Recognition of a NIPSNAP domain-containing protein by a nanobody

The site on this NIPSNAP domain-containing protein poses a problem of mixed chemistry. Its helices set aromatic and aliphatic side chains among charged ones, while a neighbouring strand presents acids, an arginine, a tryptophan and its own backbone. A binder must cover nonpolar surface while compensating the polar groups that it takes away from water. All complexes described here are computed models, and the outcomes drawn from them are predictions rather than measurements.

Target sequence: MLTCIIRYDIDPTKRAAFEQYARNWGQCIPRNGADLIGYFSPREGSSTLAYGIYNIDDLAAYERYRASLAADPLGRENYEFAMTEKFIRAEDRTWLARVDQG

Starting nanobody sequence: EVQLVESGGGVVQPGGSLRLSCAASGFPVILYPLYWYRQAAGIERELIASINILDYTDYVDSVKGRFTISRDNSENTMYLQMNSLRAEDTGLYYCAKSRTQNSSLNDPTEEDIDVWGQGTLVTVSS

Predicted complex (target, then binder):
Amino acid sequence: MLTCIIRYDIDPTKRAAFEQYARNWGQCIPRNGADLIGYFSPREGSSTLAYGIYNIDDLAAYERYRASLAADPLGRENYEFAMTEKFIRAEDRTWLARVDQG
Amino acid sequence: EVQLVESGGGVVQPGGSLRLSCAASGFPVILYPLYWYRQAAGIERELIASINILDYTDYVDSVKGRFTISRDNSENTMYLQMNSLRAEDTGLYYCAKSRTQNSSLNDPTEEDIDVWGQGTLVTVSS
Repeated sequence: MLTCIIRYDIDPTKRAAFEQYARNWGQCIPRNGADLIGYFSPREGSSTLAYGIYNIDDLAAYERYRASLAADPLGRENYEFAMTEKFIRAEDRTWLARVDQG
Repeated sequence: EVQLVESGGGVVQPGGSLRLSCAASGFPVILYPLYWYRQAAGIERELIASINILDYTDYVDSVKGRFTISRDNSENTMYLQMNSLRAEDTGLYYCAKSRTQNSSLNDPTEEDIDVWGQGTLVTVSS
């Protein structure tokens, strides 16, 4: 099992737009086969740091997930929303293995 | 080490087809934005096709409907299918890898590219 952490640097004047983007992914990600842990917008401290976090079984599952997501109209619309409104200034992805806690 | 190696170039008549391959090593192709560029003699290389980590694609107008970018995780390879080739498609074709895993299809800058292939020559002549 792999965990994908997406770290965002958002425009702090457009946080409401980012939160709508996150709610849209909240629908798309689970219905296309990934296990959404959640989306997190700024609360205290940084005004620009946000995260989206999900699990997937392996890279083969990720490939199937991406193909399914590419065919999802809300996914395309959400991608275009971000491209047009520019509330994300930067994003980066890290793939992690969960450490068992016993 | 991270490497990209293009193959599949050659000489083809106008109206013909070629499929270029970009074999990757040192990273999984499905995790990064990937690009095809071409360079005709005497001009700067131009971005012609992109695929992002969401598998959304974009093309320069002159190749839309004729060229298709794709990738295959099991072969760790990106492809460019080129159909209905024209004389103006002649040039060196390069594949390129994004430095980051962002989802944007915006045109990359030179700083956004961390690895280039060596290039494969396509010649379209009658």

Numbering is sequential along each chain and follows no antibody scheme. At the start, the binder's CDR1 lies against target L59, Y62, E63 and W95, CDR2 reaches across target R66 and Y79, and CDR3 follows the target strand from E91 to W95. Every mutation is in the binder, and each candidate is compared with the working design, the best sequence so far.

1. The candidate combines N52D and S103G. In CDR2, N52 only grazes target Y79, while S103 in CDR3 hydrogen-bonds to target E91 through both backbone and side chain. The candidate ranks lower and is set aside. No reliable pose emerges, so the cause is uncertain, although the new charge or the missing hydroxyl could each contribute.

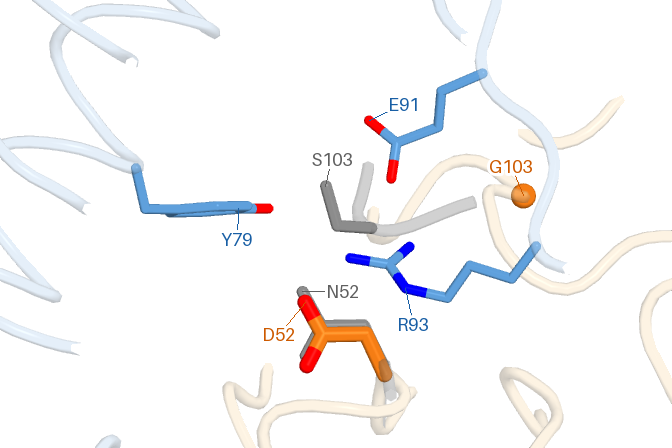
N52D and S103G are laid onto the earlier design's pose, with old side chains in gray, new in orange, and target Y79, E91 and R93 in blue. Dashes in these pictures mark polar contacts in a single prediction; the text goes by what most predictions agree on, which may be fewer bonds.

2. N102S shortens a CDR3 residue that rests against target E91. Predicted affinity rises, and this becomes the working design. Serine keeps the contact, while binder T100 now meets target D92 and binder Q101 gains a backbone hydrogen bond to it. Binder L31 leaves target L59. In this setting, the smaller residue may let CDR3 settle closer to the strand.

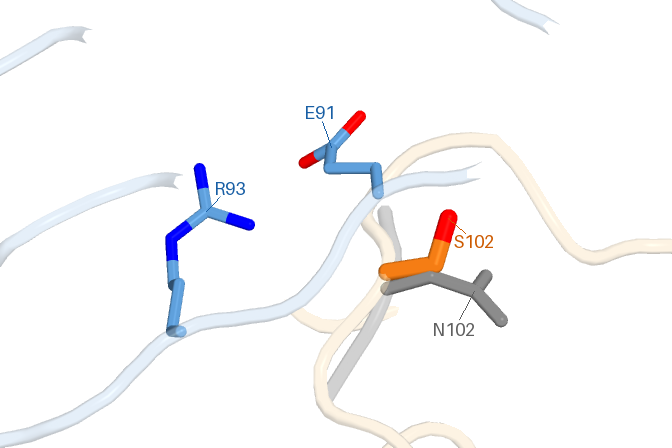
N102S is shown with target E91 and R93.

3. L54K replaces a CDR2 leucine lying against target Y79, and S103H replaces the serine bonded to target E91. The predicted effect is negative. K54 keeps the Y79 contact and forms a salt bridge with E91, but sits near the positive charge of target R93. H103 loses the hydrogen bonds to E91. Repulsion and lost bonds may together outweigh the new ion pair.

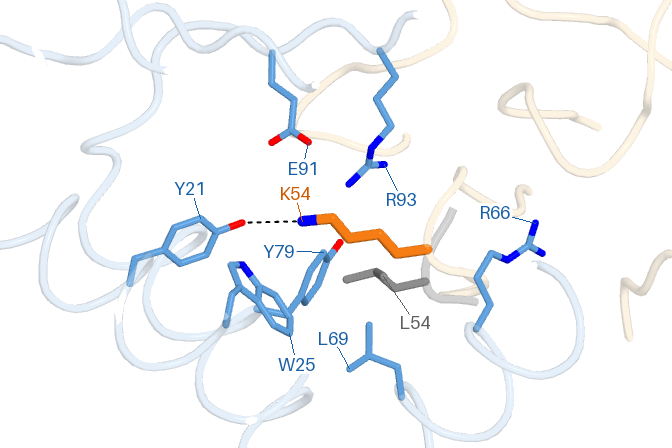
L54K is shown among target residues including Y79, E91 and R93.

4. I53E puts an acid in CDR2, where isoleucine leans on target R93 and makes a backbone hydrogen bond to target R66. Predicted affinity falls steeply, and the binder cannot be placed with confidence. The nearby arginines might seem to invite a carboxylate, but arginine also has a hydrocarbon stem, which may be better served by a nonpolar partner.

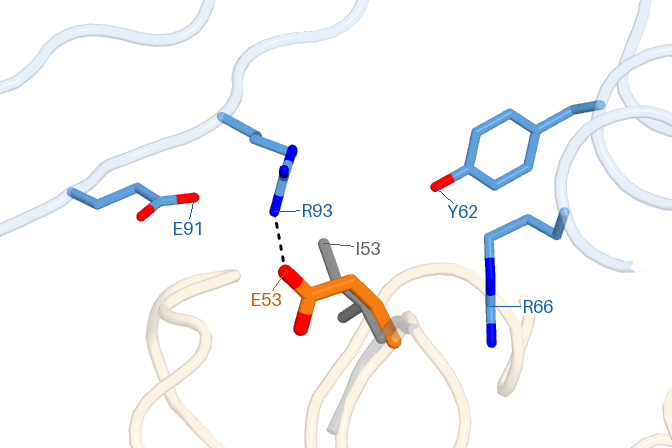
I53E is shown with target Y62, R66, E91 and R93.

5. I30Q changes a CDR1 isoleucine that covers target Y62, E63 and R66. The candidate ranks far lower and yields no dependable pose. A polar amide is costly to dehydrate and is probably a poor substitute for hydrocarbon on this helical face.

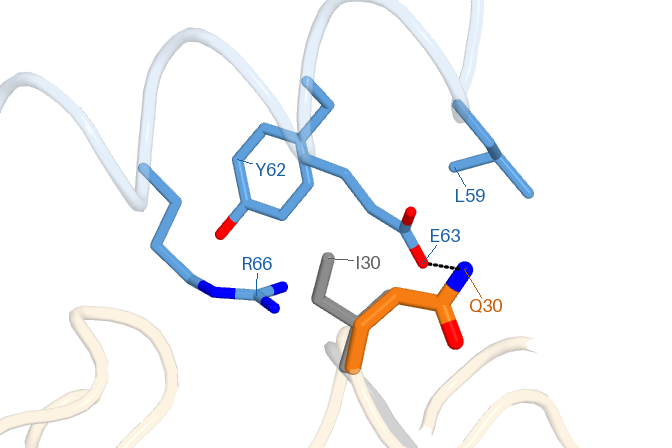
I30Q is shown with target L59, Y62, E63 and R66.

6. Y56L removes a CDR2 tyrosine that lies against target R76 and Y79 and hydrogen-bonds to the R76 backbone. The predicted effect is strongly negative. The modelled pose is too uncertain to interpret, but leucine lacks both the flat ring and the hydroxyl, and either loss could matter.

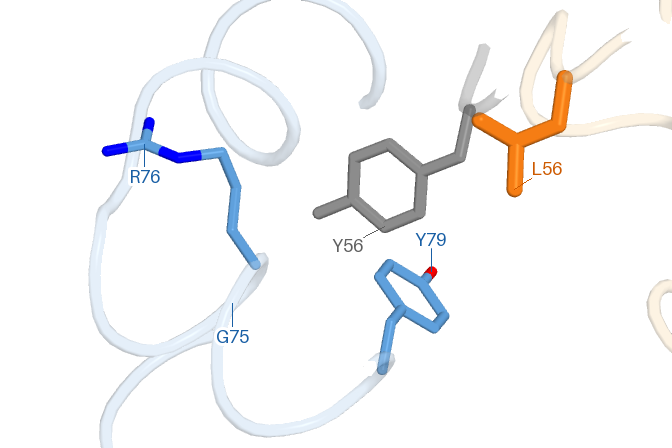
Y56L is shown with target G75, R76 and Y79.

7. I30L reshapes the side chain on target Y62, E63 and R66, while N106L removes a CDR3 hydrogen bond to target Y79. The pair ranks higher, and both mutations are carried forward. L30 keeps the old contacts, reaches target L59 and adds a backbone hydrogen bond to R66. The binder's framework residue N73 also bonds to E63, whereas L106 merely brushes Y79. A better fit along the helix is plausible, though neither mutation is tested alone.

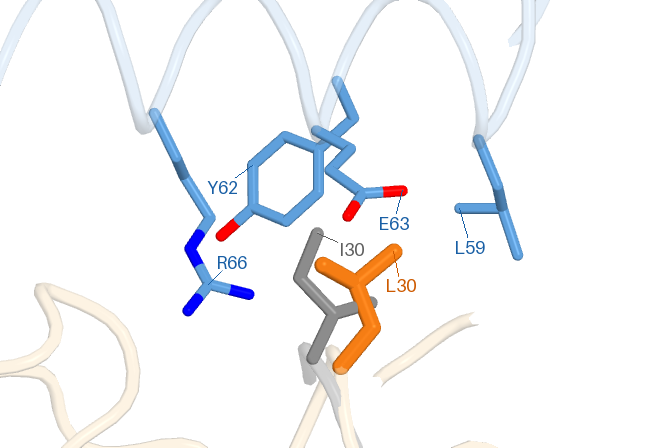
I30L is shown with target L59, Y62, E63 and R66.

8. Q101M alters a CDR3 glutamine that rests on target R93, makes backbone hydrogen bonds to target D92 and R93, and also bonds to target W95. Predicted affinity falls. Methionine lies against R93 and W95 but makes none of these bonds, and binder L30 loses its hold on target R66. Similar length seems insufficient without the amide.

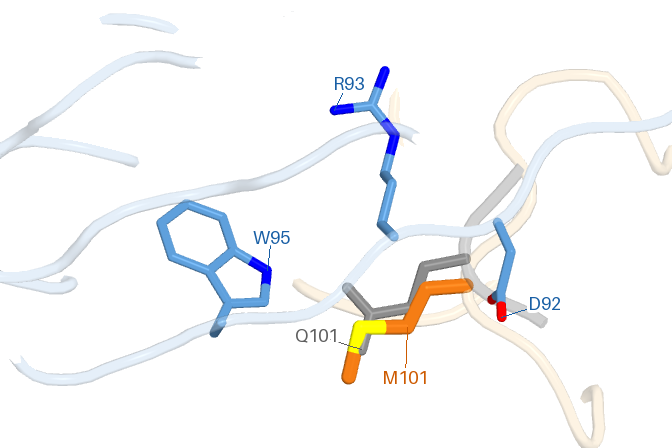
Q101M is shown with target D92, R93 and W95.

9. L54S in CDR2 accompanies S104L in CDR3. Both old residues make only glancing contacts, L54 with target R66, L69, A70 and Y79, and S104 with target Y79, M83 and E91. The candidate ranks far higher and becomes the working design. S54 hydrogen-bonds to R66 and sits against Y79, while L104 covers target Y79, A82, M83 and I88. Burying this hydrophobic patch and adding the hydrogen bond probably outweigh the contacts that binder L30 and D55 lose with R66, although each mutation's share is unknown.

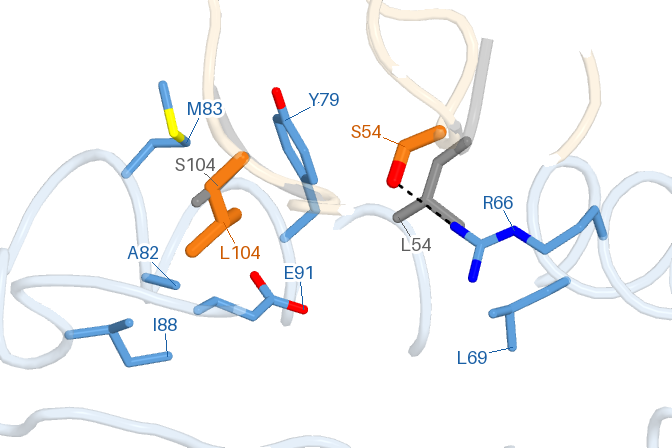
S104L and L54S are shown with target residues including R66, Y79, A82, M83 and I88.

10. L30W enlarges the leucine on target Y62 and E63, and S103G strips the side chain bonded to target E91. Predicted affinity falls sharply, with no trustworthy pose. The indole may crowd the helix, and glycine may loosen CDR3. Every candidate that replaces S103 ranks lower, but each also carries another mutation.

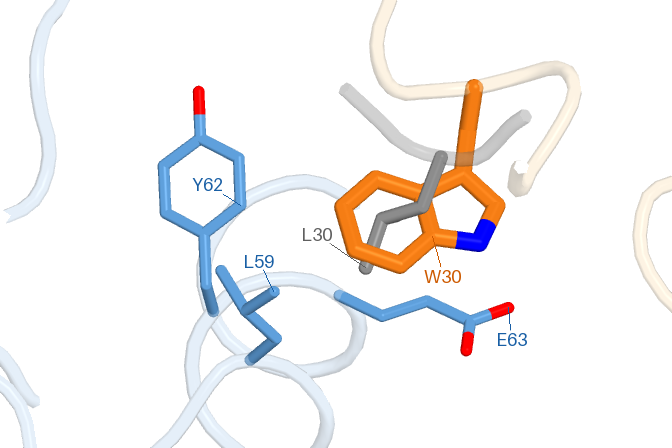
L30W is shown with target L59, Y62 and E63.

11. L30I and L31Y change adjacent CDR1 leucines, the first touching target Y62 and E63, the second target Y62 and W95. This combination ranks lower. I30 adds a contact with target R66 and Y31 one with target L59, but binder N73 loses its hydrogen bond and packing with E63. The reshaped loop may shift the binder enough to cost it that framework contact.

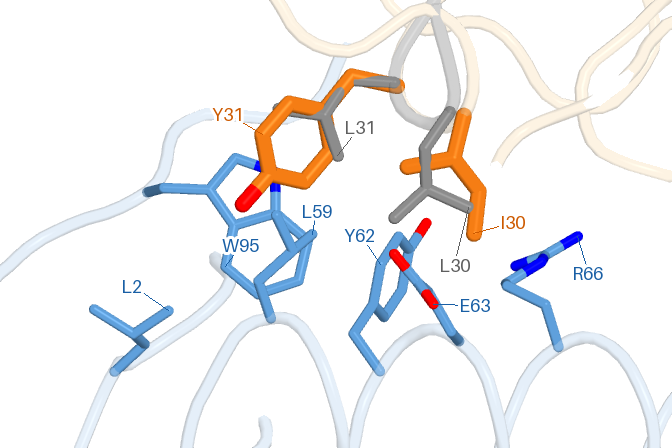
L30I and L31Y are shown with target residues including L59, Y62, E63 and W95.

12. Y56R replaces the ring against target Y79, and Q101F replaces the glutamine bonded to target D92, R93 and W95. A large negative effect is predicted, and the binder's placement is unresolved. Phenylalanine cannot reproduce the amide's hydrogen bonding, and arginine may be unwelcome near target R76.

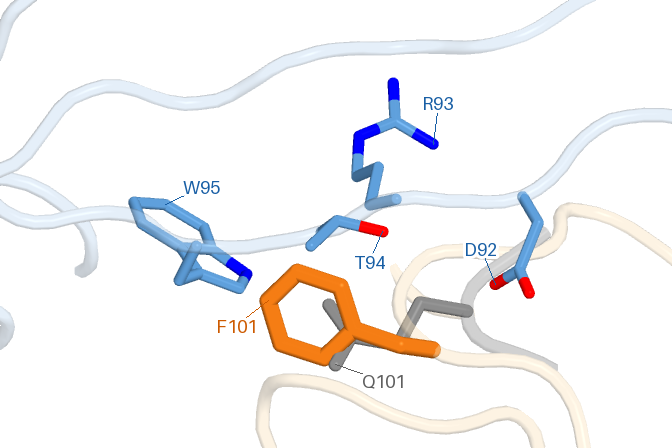
Q101F is laid onto the earlier design's pose beside target D92, R93, T94 and W95.

13. S102N restores the starting asparagine where serine now only skims target E91 and R93. Predicted affinity is essentially unchanged, and the working design keeps serine. N102 is similarly peripheral, grazing target A90, E91 and R93. The advantage of serine in candidate 2 therefore appears to depend on the surrounding sequence.

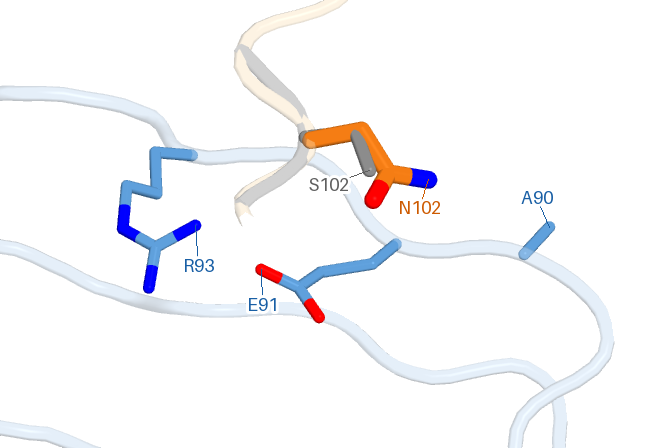
S102N is shown with target A90, E91 and R93.

14. L104V shortens the leucine spanning target Y79, A82, M83 and I88, while L106F enlarges one at the fringe of Y79 and M83. The candidate ranks lower. V104 retains only the I88 contact, F106 settles onto Y79 and M83, and binder I53 loses its backbone bond to target R66. The added ring apparently fails to make up for valine's shorter reach.

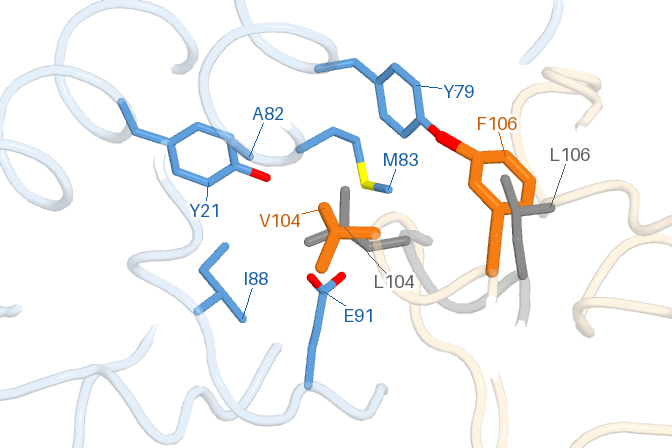
L104V and L106F are shown with target residues including Y79, A82, M83 and I88.

15. L31M changes the leucine against target Y62 and W95, and Q101E turns the amide beside target D92, R93 and W95 into an acid. Predicted affinity falls by a wide margin. The contacts explain little, since E101 keeps the glutamine's interactions and M31 adds target L59, although binder L104 slips off target A82. One possible cost is a partly buried negative charge near target E91 and D92, but methionine may also contribute.

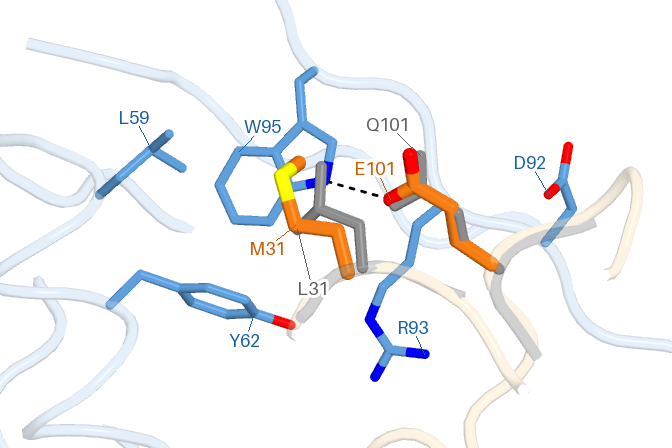
Q101E and L31M are shown with target L59, Y62, D92, R93 and W95.

16. Q101W exchanges the same glutamine, with its bonds to target D92, R93 and W95, for an indole. The candidate ranks far lower. Like methionine, tryptophan touches R93 and W95 but forfeits those hydrogen bonds. Its bulk probably disturbs the pairing with the strand, despite a new bond from binder S102 to target E91.

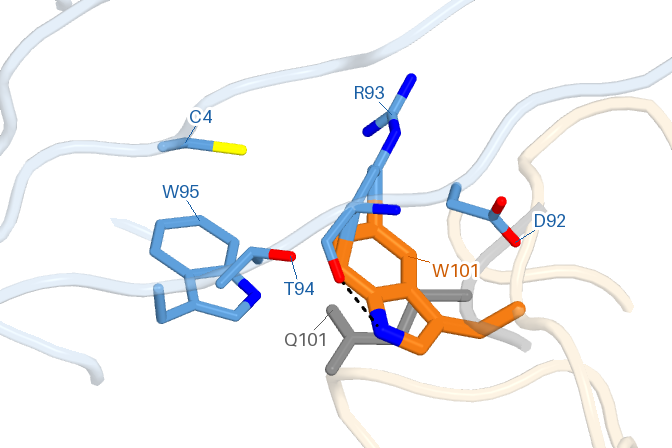
Q101W is shown with target C4, D92, R93, T94 and W95.

17. N52F replaces a CDR2 asparagine that, in the working design, hydrogen-bonds to target Y79. The predicted effect is negative. F52 finds no lasting partner on the target, binder S54 loses its bond to target R66, and binder L104 leaves target M83. The ring seems to sacrifice a polar contact while unsettling its neighbours.

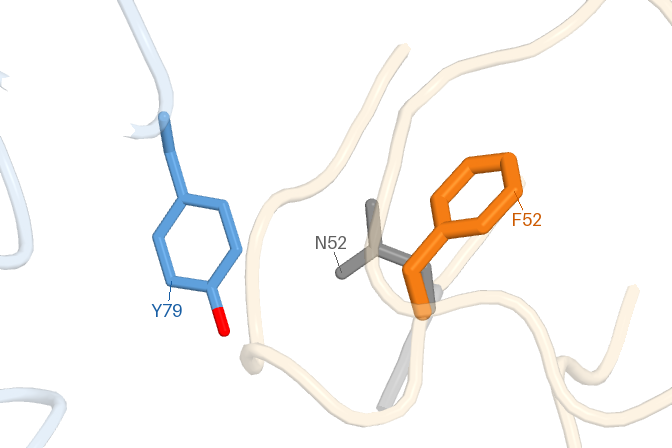
N52F is shown with target Y79.

The best design overall is candidate 9, which carries I30L, L54S, N102S, S104L and N106L. It ranks far higher than the start, and its interface is predicted with confidence.

Final nanobody sequence: EVQLVESGGGVVQPGGSLRLSCAASGFPVLLYPLYWYRQAAGIERELIASINISDYTDYVDSVKGRFTISRDNSENTMYLQMNSLRAEDTGLYYCAKSRTQSSLLLDPTEEDIDVWGQGTLVTVSS

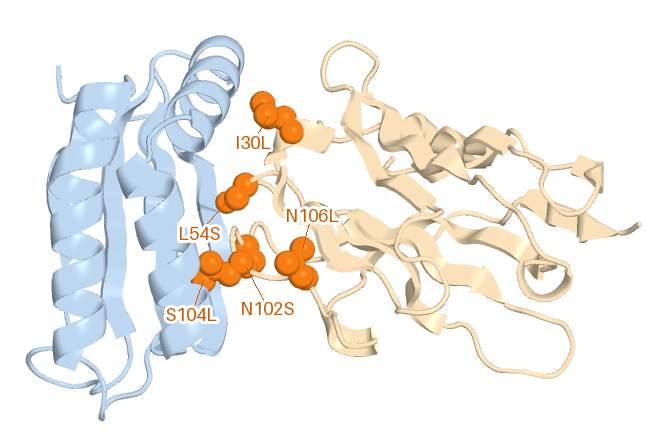
The whole final complex is shown with the target in pale blue, the binder in pale orange and the side chains that differ from the start as orange spheres.

For this target, the predictions favor neutral hydrogen-bonding residues along the strand and closely fitted nonpolar residues on the helices. On the strand, binder Q101 pairs with target D92, R93 and W95, and binder S103 with target E91. On the helices, binder L30 and L31 gather around target Y62, binder I53 lies against target R66 and reaches R93, binder Y56 sets its ring on target Y79, and binder L104 spans the target patch from Y79 to I88. Small polar residues complete the interface, with binder N52, S54 and N73 bonding to target Y79, R66 and E63 respectively.

Single mutations give the clearest warnings: the predictions disfavor a polar amide at binder position 30, a bulky ring at 52, an acid at 53, loss of the tyrosine at 56 and hydrophobic replacements at 101. Paired mutations suggest, less firmly, keeping serine at 103 and leucine at 31 and 104. Every candidate that introduces a charge ranks lower, even when the model gives it a salt bridge.